# Engineering a nanobody against GrpE, mutation by mutation

A tyrosine on a strand of GrpE, the nucleotide exchange factor of the chaperone DnaK, is the only aromatic residue in a site rich in aliphatic and polar side chains. We have neither made nor assayed these nanobodies, so all structures and binding effects are predictions.

Target, from Gammaproteobacteria: MQPQTKQEIKVPKMYLTILNHLYEIERKVGDLDEFKKITRNIEKIKNAFLLEDGNEISYEDPMGQKFDETRLDLEAHIVGTNTENLEVIDVVKPIIRVKNQLLGRSYVVQRGIVSVESK

Starting nanobody: EVQLVESGGGLVRAGGSLRLSCAASLRTLSGSIDTAGWFRQDPGKEREFVAAIEYDNGETSYPDSVKGRFTISKDNARNAVYLQMNNLKPEDTAVYYCAVIENDIDKGKISIYWGQGTQVTVSS

The two are predicted to dock like this:
């Protein structure tokens, strides 16, 4: 490694736009059997996203996951007045992460925007 | 920007210990800093991951080659990150680099700041 003291990994805004729309398509196609080929194509497109550095970028669906103050990857709106045992019940935007192969770590570049409710 | 300076390297016999320090300047490490870590590199080889600590929750991670022997820690008051290296082996010989990762989600920018490196040499 040369003595460069700073490196930047830039995420083009267009990548976020495309991934957000792809998530919406996947969500609308859902579990319907007649759309199984489309779901497979969505997965192939999702897995083909690479940044210039060879870093991977993809979305994650947080639907049904638990929420508490340790979830720094989510921005949550609480539905109702009970704040115990919160769970994601609606997803406005997915989580988008960049996986850096050299560092072996993932970084959130878009927090999931969700509604949560006590179960 | 963050500027990182490593210290604590040197020559030590196999089985010995060293403690590396990484002092940050120009800006406090809190805030948008996601992770700090240590990497090492032999001449002509790829940089190898050694240790990481997540700033928000304090979770640490290590590869199998150093697990149980190396410990990463941080001191927010001193704006510093440390690597305690015990039971050193000749194969631990390398230049050790501190790295800090900033994730500015609002700007969609991930920055990796590297120190200049400190030499660790373990003699048999």
């Amino acid at each position: 490694m040369q003595p460069q003291t700073k490196q930047e990994i830039k995420v083009p805004k267009m990548y976020l736009t495309i991934l957000n729309h792809l998530y919406e398509i996947e969500r609308k196609v859902g579990d319907l059997d007649e759309f199984k080929k489309i779901t497979r194509n969505i997965e192939k497109i999702k897995n083909a996203f690479l940044l210039e550095d060879g870093n991977e970028i993809s979305y994650e669906d947080p639907m049904g996951q638990k929420f508490d103050e340790t979830r720094l990857d989510l921005e949550a709106h609480i539905v109702g007045t009970n704040t115990e045992n919160l769970e994601v019940i609606d997803v406005v935007k997915p989580i988008i992460r960049v996986k850096n192969q050299l560092l072996g770590r993932s970084y959130v570049v878009q927090r999931g925007i969700v509604s949560v409710e006590s179960k | 920007e963050v500027q990182l300076v490593e210290s604590g390297g040197g020559l030590v016999r196999a089985g010995g210990s060293l403690r590396l320090s990484c002092a940050a300047s120009l800006r406090t490490l809190s805030g948008s800093i996601d992770t700090a870590g240590w990497f090492r590199q032999d001449p002509g080889k790829e940089r190898e991951f050694v240790a990481a600590i997540e700033y928000d929750n304090g979770e640490t991670s290590y590869p199998d080659s150093v697990k149980g022997r190396f410990t990463i820690s941080k001191d927010n008051a001193r704006n510093a990150v440390y690597l305690q290296m015990n039971n050193l082996k000749p194969e631990d010989t390398a230049v050790y680099y501190c790295a800090v990762i900033e994730n500015d989600i609002d700007k969609g920018k991930i920055s990796i700041y590297w120190g200049q490196g400190t030499q660790v040499t373990v003699s048999s």

That tyrosine is GrpE Y107. Numbering runs sequentially along each chain, and residues belong to the nanobody unless assigned to GrpE. Each design is compared with the incumbent, the best so far.

## Design 1: N to T at position 103, I to V at position 110

Both residues lie in CDR3, the third binding loop. The starting nanobody cannot be placed reliably on GrpE, so their contacts are unknown. Computed binding goes down. The mutant's placement is also uncertain, leaving the loss unexplained.

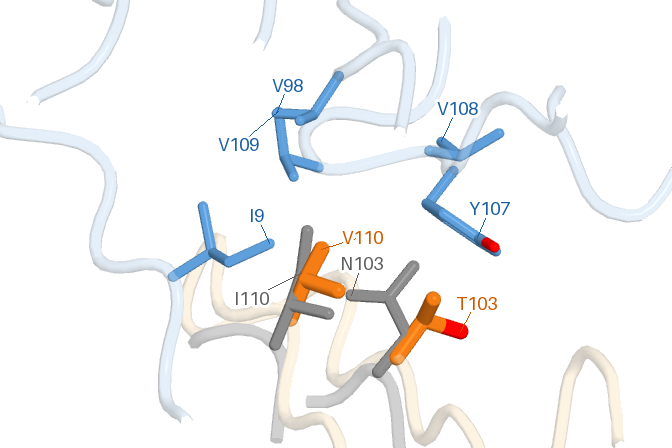
The mutations at 103 and 110, with old side chains gray, new ones orange, and GrpE residues including I9, Y107 and V108 blue. In every panel, a dashed line is a polar contact in that particular model; only those that persist from model to model count as bonds in the text.

## Design 2: I to N at position 105

A hydrophobic CDR3 side chain becomes a polar amide. The mutation is predicted to be deleterious. Lost hydrophobic surface may be responsible, though no dependable contacts support this.

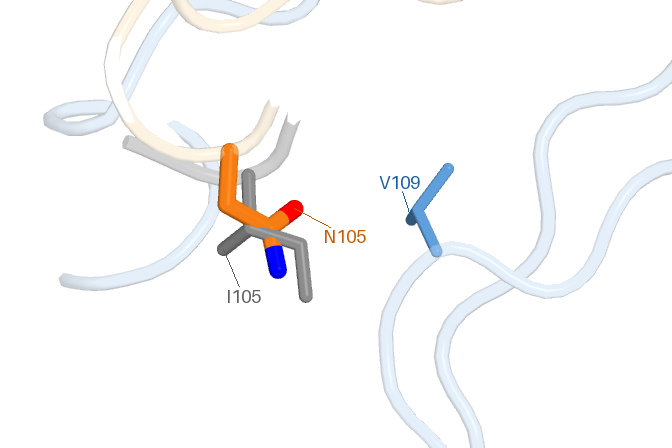
I to N at position 105 near GrpE V109, with the old binder overlaid on the new pose.

## Design 3: I to V at position 105

The same isoleucine loses one carbon. Predicted affinity is essentially unchanged. The pose remains uncertain, but comparison with asparagine suggests that hydrophobicity matters more here than exact size.

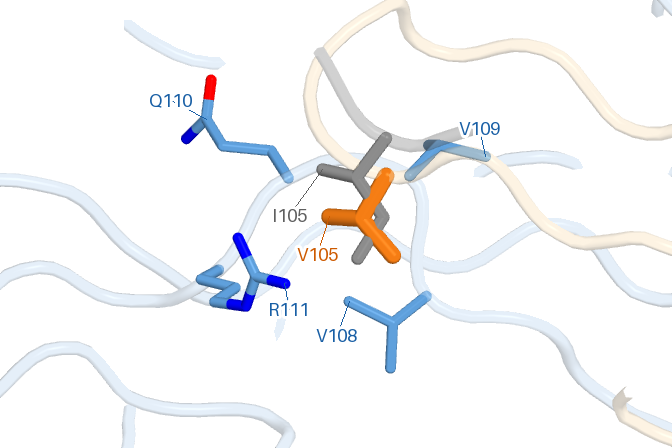
I to V at position 105 beside GrpE V108 through R111.

## Design 4: N to S at position 57

In CDR2, an amide gives way to a hydroxyl. This is predicted to be neutral, and no trustworthy pose emerges.

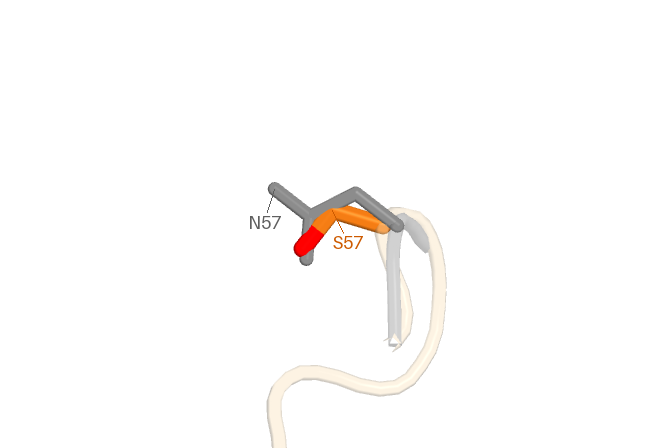
N to S at position 57, with no GrpE residue close enough to draw.

## Design 5: S to Q at position 61, I to E at position 110

A CDR2 serine lengthens and a CDR3 isoleucine becomes acidic. The design is predicted to bind more weakly. Burying a charge would be costly, but neither mutation is isolated and the contacts are unresolved.

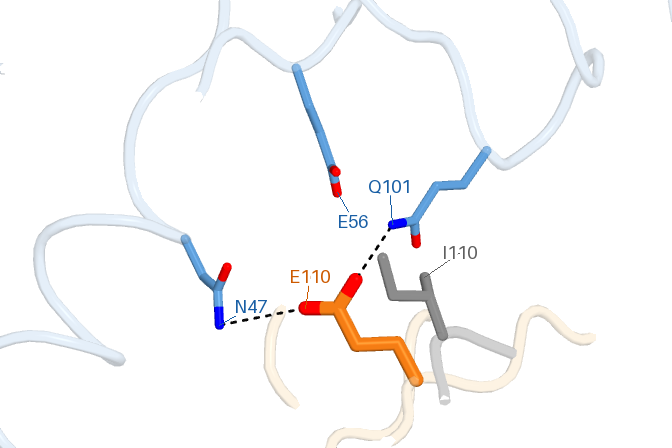
I to E at position 110 near GrpE N47, E56 and Q101, with the old binder overlaid on the new pose.

## Design 6: E to Q at position 54

This CDR2 mutation removes a charge while preserving shape. Computed binding holds steady, still without a reliable pose. The starting nanobody remains the incumbent.

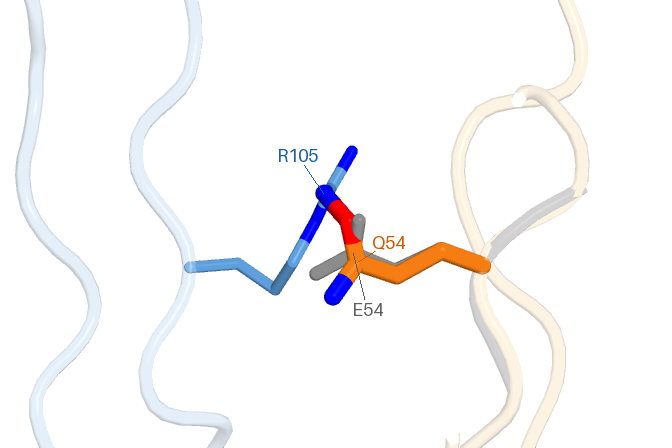
E to Q at position 54 near GrpE R105, with the old binder overlaid on the new pose.

## Design 7: D to R at position 56

A short, negative CDR2 residue with no known partner becomes long and positive. The modelled interface improves, and this design becomes the incumbent.

The complex now has a credible pose, in which R56 rests against GrpE L72. Arginine's aliphatic stem plausibly suits this loop leucine better than a carboxylate does, although removing aspartate may matter as much as adding arginine.

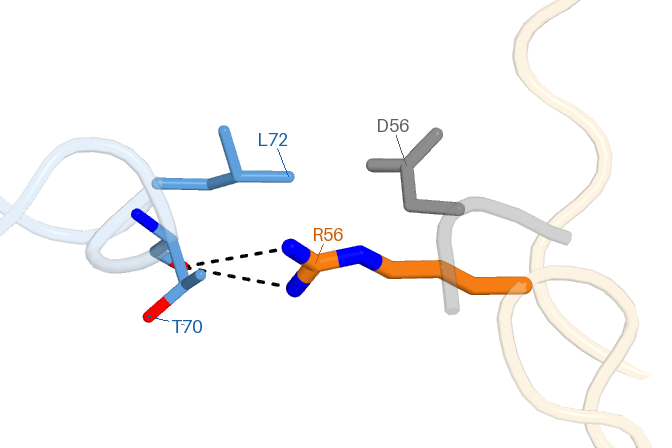
D to R at position 56 beside GrpE T70 and L72.

## Design 8: I to L at position 101, Y to M at position 113

In CDR3, I101 lies against GrpE L103 and Y107, and Y113 against GrpE K6. Predicted affinity is lower with the two replacements.

Both keep those partners. Elsewhere, T35 gains GrpE L103, D34 leaves GrpE Y107, and K109 loses both its salt bridge to GrpE E8 and its unfavorable proximity to GrpE K6. The altered shapes may disturb neighboring contacts.

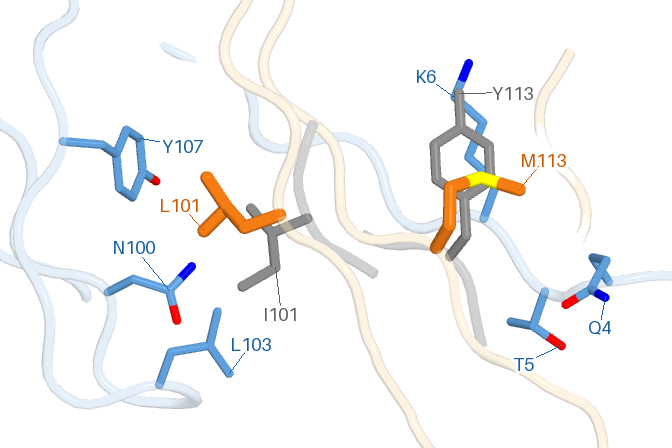
The mutations at 101 and 113 among GrpE residues including K6, L103 and Y107.

## Design 9: I to L at position 112

I112 in CDR3 forms a backbone hydrogen bond with GrpE Q7 and touches GrpE I9. With leucine, computed binding goes down.

The backbone bond survives, but the side chain now meets GrpE Q7 instead, and framework W114 loses its hydrogen bond and packing with that glutamine. Isoleucine's β-branched shape, which favors strands, probably fits this pairing better.

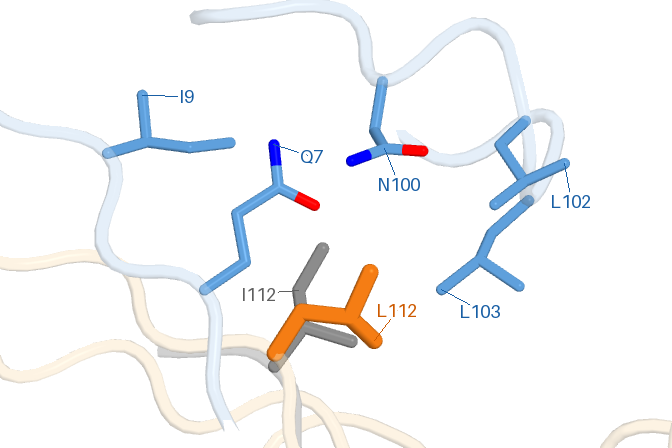
I to L at position 112 near GrpE Q7, I9 and L103.

## Design 10: I to N at position 105, S to W at position 111

I105 nestles against GrpE V108 and R111, while S111 only grazes GrpE K6, Q7 and E8. The modelled interface deteriorates sharply.

No reliable pose remains. Asparagine, already unfavorable in design 2, likely sacrifices hydrophobic packing. Tryptophan may crowd the strand, but its share is unknown.

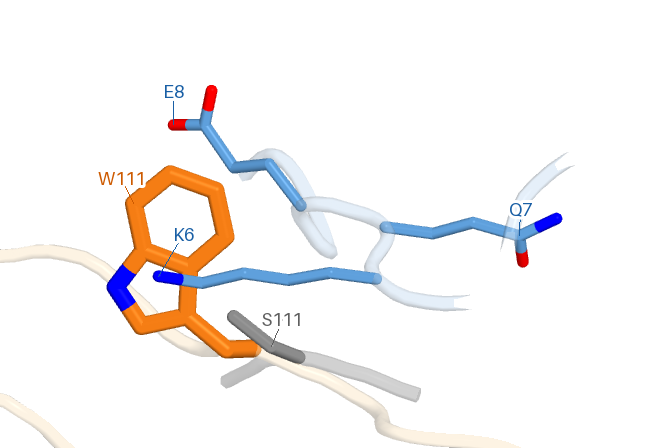
S to W at position 111 beside GrpE K6, Q7 and E8.

## Design 11: I to Y at position 101, D to T at position 106

I101 contacts GrpE L103 and Y107, and D106, also in CDR3, forms a salt bridge with GrpE R111. Together the mutations are predicted to be deleterious. The placement becomes uncertain, perhaps because of an oversized ring, a lost charge pair, or both.

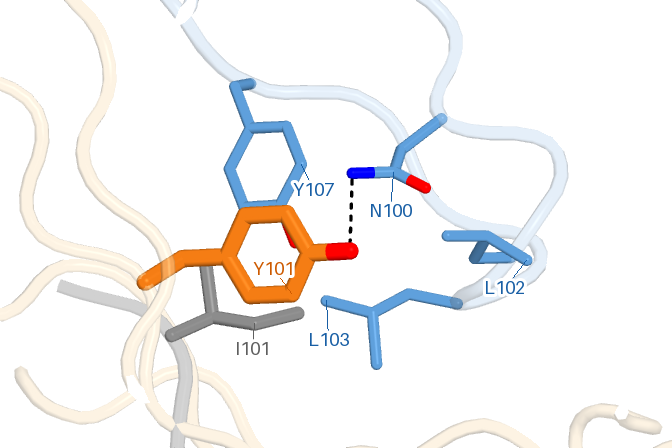
I to Y at position 101 among GrpE N100, L102, L103 and Y107.

## Design 12: T to S at position 35

T35 in CDR1 leans on GrpE R105, and the mutation removes its methyl group. The nanobody is predicted to bind more tightly, so S35 joins R56 in the incumbent.

Serine merely brushes GrpE R105 and Y107, while K109 gains packing against GrpE E8. The smaller residue may let the loops settle, but its own contacts do not explain the gain.

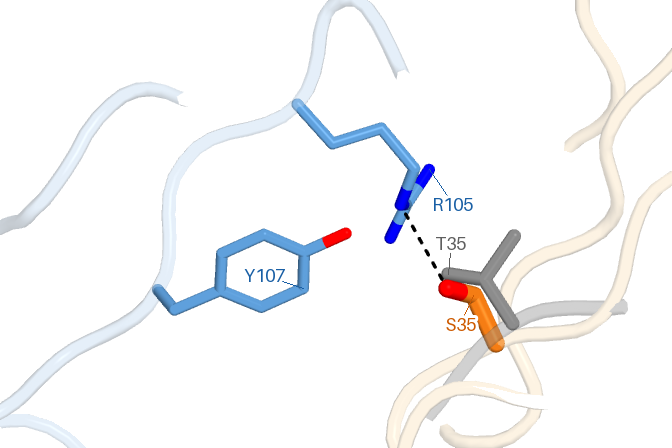
T to S at position 35 beside GrpE R105 and Y107.

## Design 13: N to E at position 103, I to Y at position 112

N103 hydrogen-bonds to the backbone of GrpE V108. I112 pairs with the backbone of GrpE Q7 and, in this incumbent, touches GrpE L103. Predicted affinity is far lower for the double mutant.

Its pose is undetermined. Glutamate's side chain cannot donate a hydrogen bond as asparagine's can, and tyrosine may be too bulky, so either could be responsible.

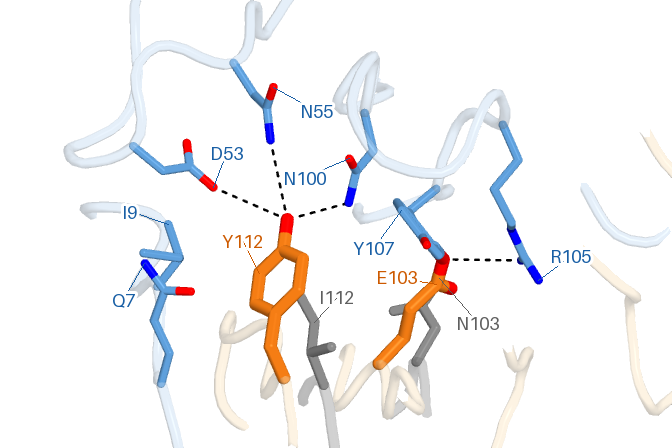
The mutations at 103 and 112 with GrpE residues including Q7, I9 and Y107.

## Design 14: G to A at position 108, S to T at position 111

Each CDR3 residue gains a methyl group. G108 makes only glancing contact with GrpE I9 through V11, as S111 does with GrpE K6 through E8. Computed binding goes up greatly, and both mutations enter the incumbent.

A108 packs against GrpE V11 and forms a backbone hydrogen bond with it. T111 rests on GrpE K6 and E8, while K109 moves away from the like charge of the former and stops packing against the latter. Alanine restricts backbone flexibility and threonine favors strands, so together they probably stabilize the pairing. Their contributions cannot be separated.

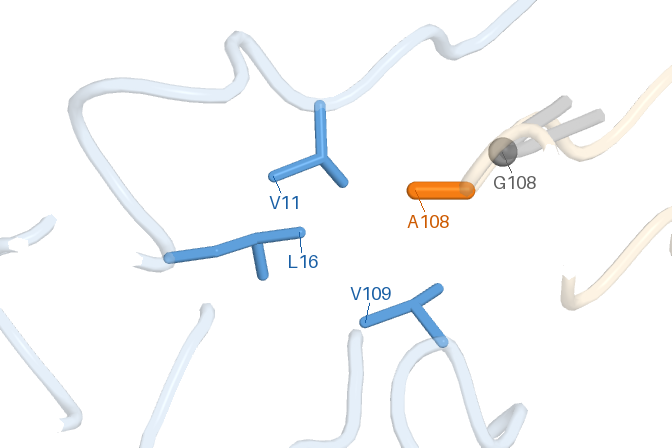
G to A at position 108 near GrpE V11, L16 and V109.

## Design 15: D to E at position 34, R to T at position 56

D34 in CDR1 forms a salt bridge with GrpE R105 and touches GrpE Y107, while R56 meets GrpE L72. The pair is predicted to be neutral, and the incumbent stays.

E34 only skims GrpE Y107, T56 scarcely reaches GrpE L72, and framework E1 stops packing against GrpE K6. Unless the mutations offset each other, neither the lost salt bridge nor arginine itself seems essential.

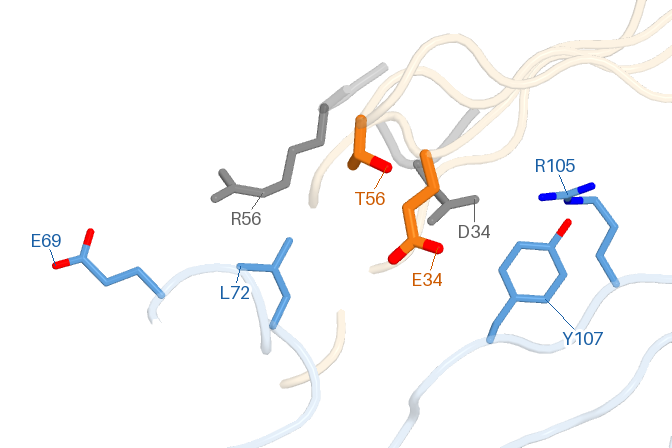
The mutations at 34 and 56 with GrpE E69, L72, R105 and Y107.

## Design 16: I to Y at position 110, T to K at position 111

I110 pairs with the backbone of GrpE I9 and contacts GrpE V98 and Y107, while T111 lies against GrpE K6 and E8. The modelled interface deteriorates.

Y110 keeps those contacts, adding packing with GrpE I9 and a hydrogen bond to GrpE N100. K109 and I112 also gain packing, and A108 shifts its packing from GrpE V11 to V109. K111 retains its partners but brings a positive charge beside GrpE K6. Repulsion may outweigh the added contacts, though tyrosine could also contribute to the loss.

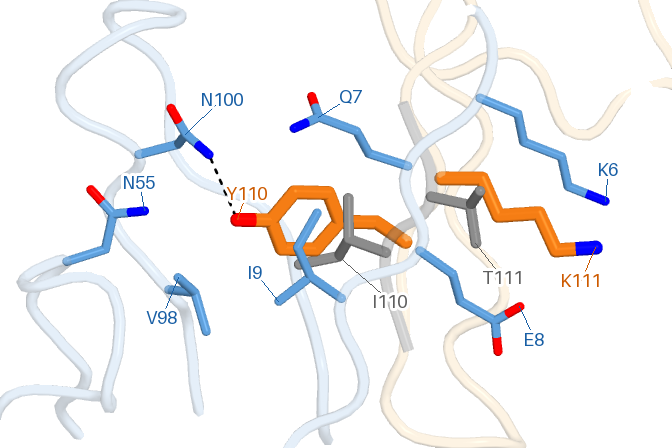
The mutations at 110 and 111 among GrpE residues including K6, E8, I9 and N100.

## The final nanobody

Design 14 is the best overall and is predicted to bind far more tightly than the start, with a confidently modelled interface. It carries T to S at position 35, D to R at position 56, G to A at position 108 and S to T at position 111.

Final sequence: EVQLVESGGGLVRAGGSLRLSCAASLRTLSGSIDSAGWFRQDPGKEREFVAAIEYRNGETSYPDSVKGRFTISKDNARNAVYLQMNNLKPEDTAVYYCAVIENDIDKAKITIYWGQGTQVTVSS

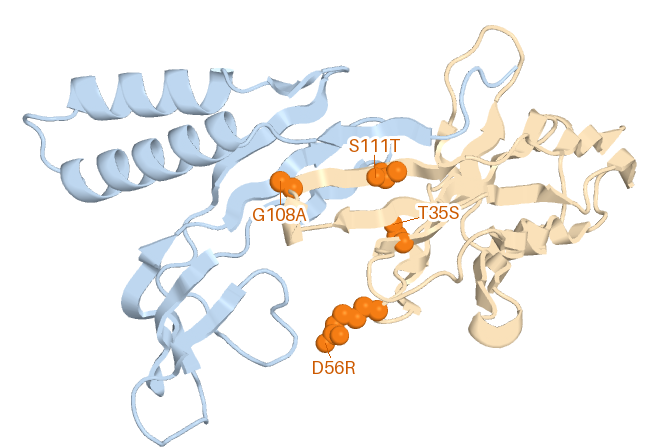
The final complex, with GrpE pale blue, the nanobody pale orange and the mutated side chains as orange spheres.

## What GrpE wants from a binder

The predictions favor a CDR3 that pairs with GrpE like an extra strand. The backbones of A108, I110, I112 and the adjoining W114 bond to GrpE V11, I9, Q7 and T5, respectively. Alanine at 108 together with threonine at 111 suits this arrangement, and isoleucine is preferred to leucine at 112.

Aliphatic side chains cover the hydrophobic surface: I101 and I110 meet GrpE Y107, and I105 meets GrpE V108 and V109. Framework F39 adds contact with GrpE L102 and L103. The amide of N103 bonds to the target backbone, while K109 and E54 form salt bridges with GrpE E8 and R105. Small serine is favored at 35, and arginine over aspartate at 56, where threonine also appears tolerable.

The predictions disfavor asparagine at 105. On the weaker evidence of paired mutations, they also discourage aromatic rings at 101 and 110 through 112, glutamate at 103 or 110, and lysine at 111.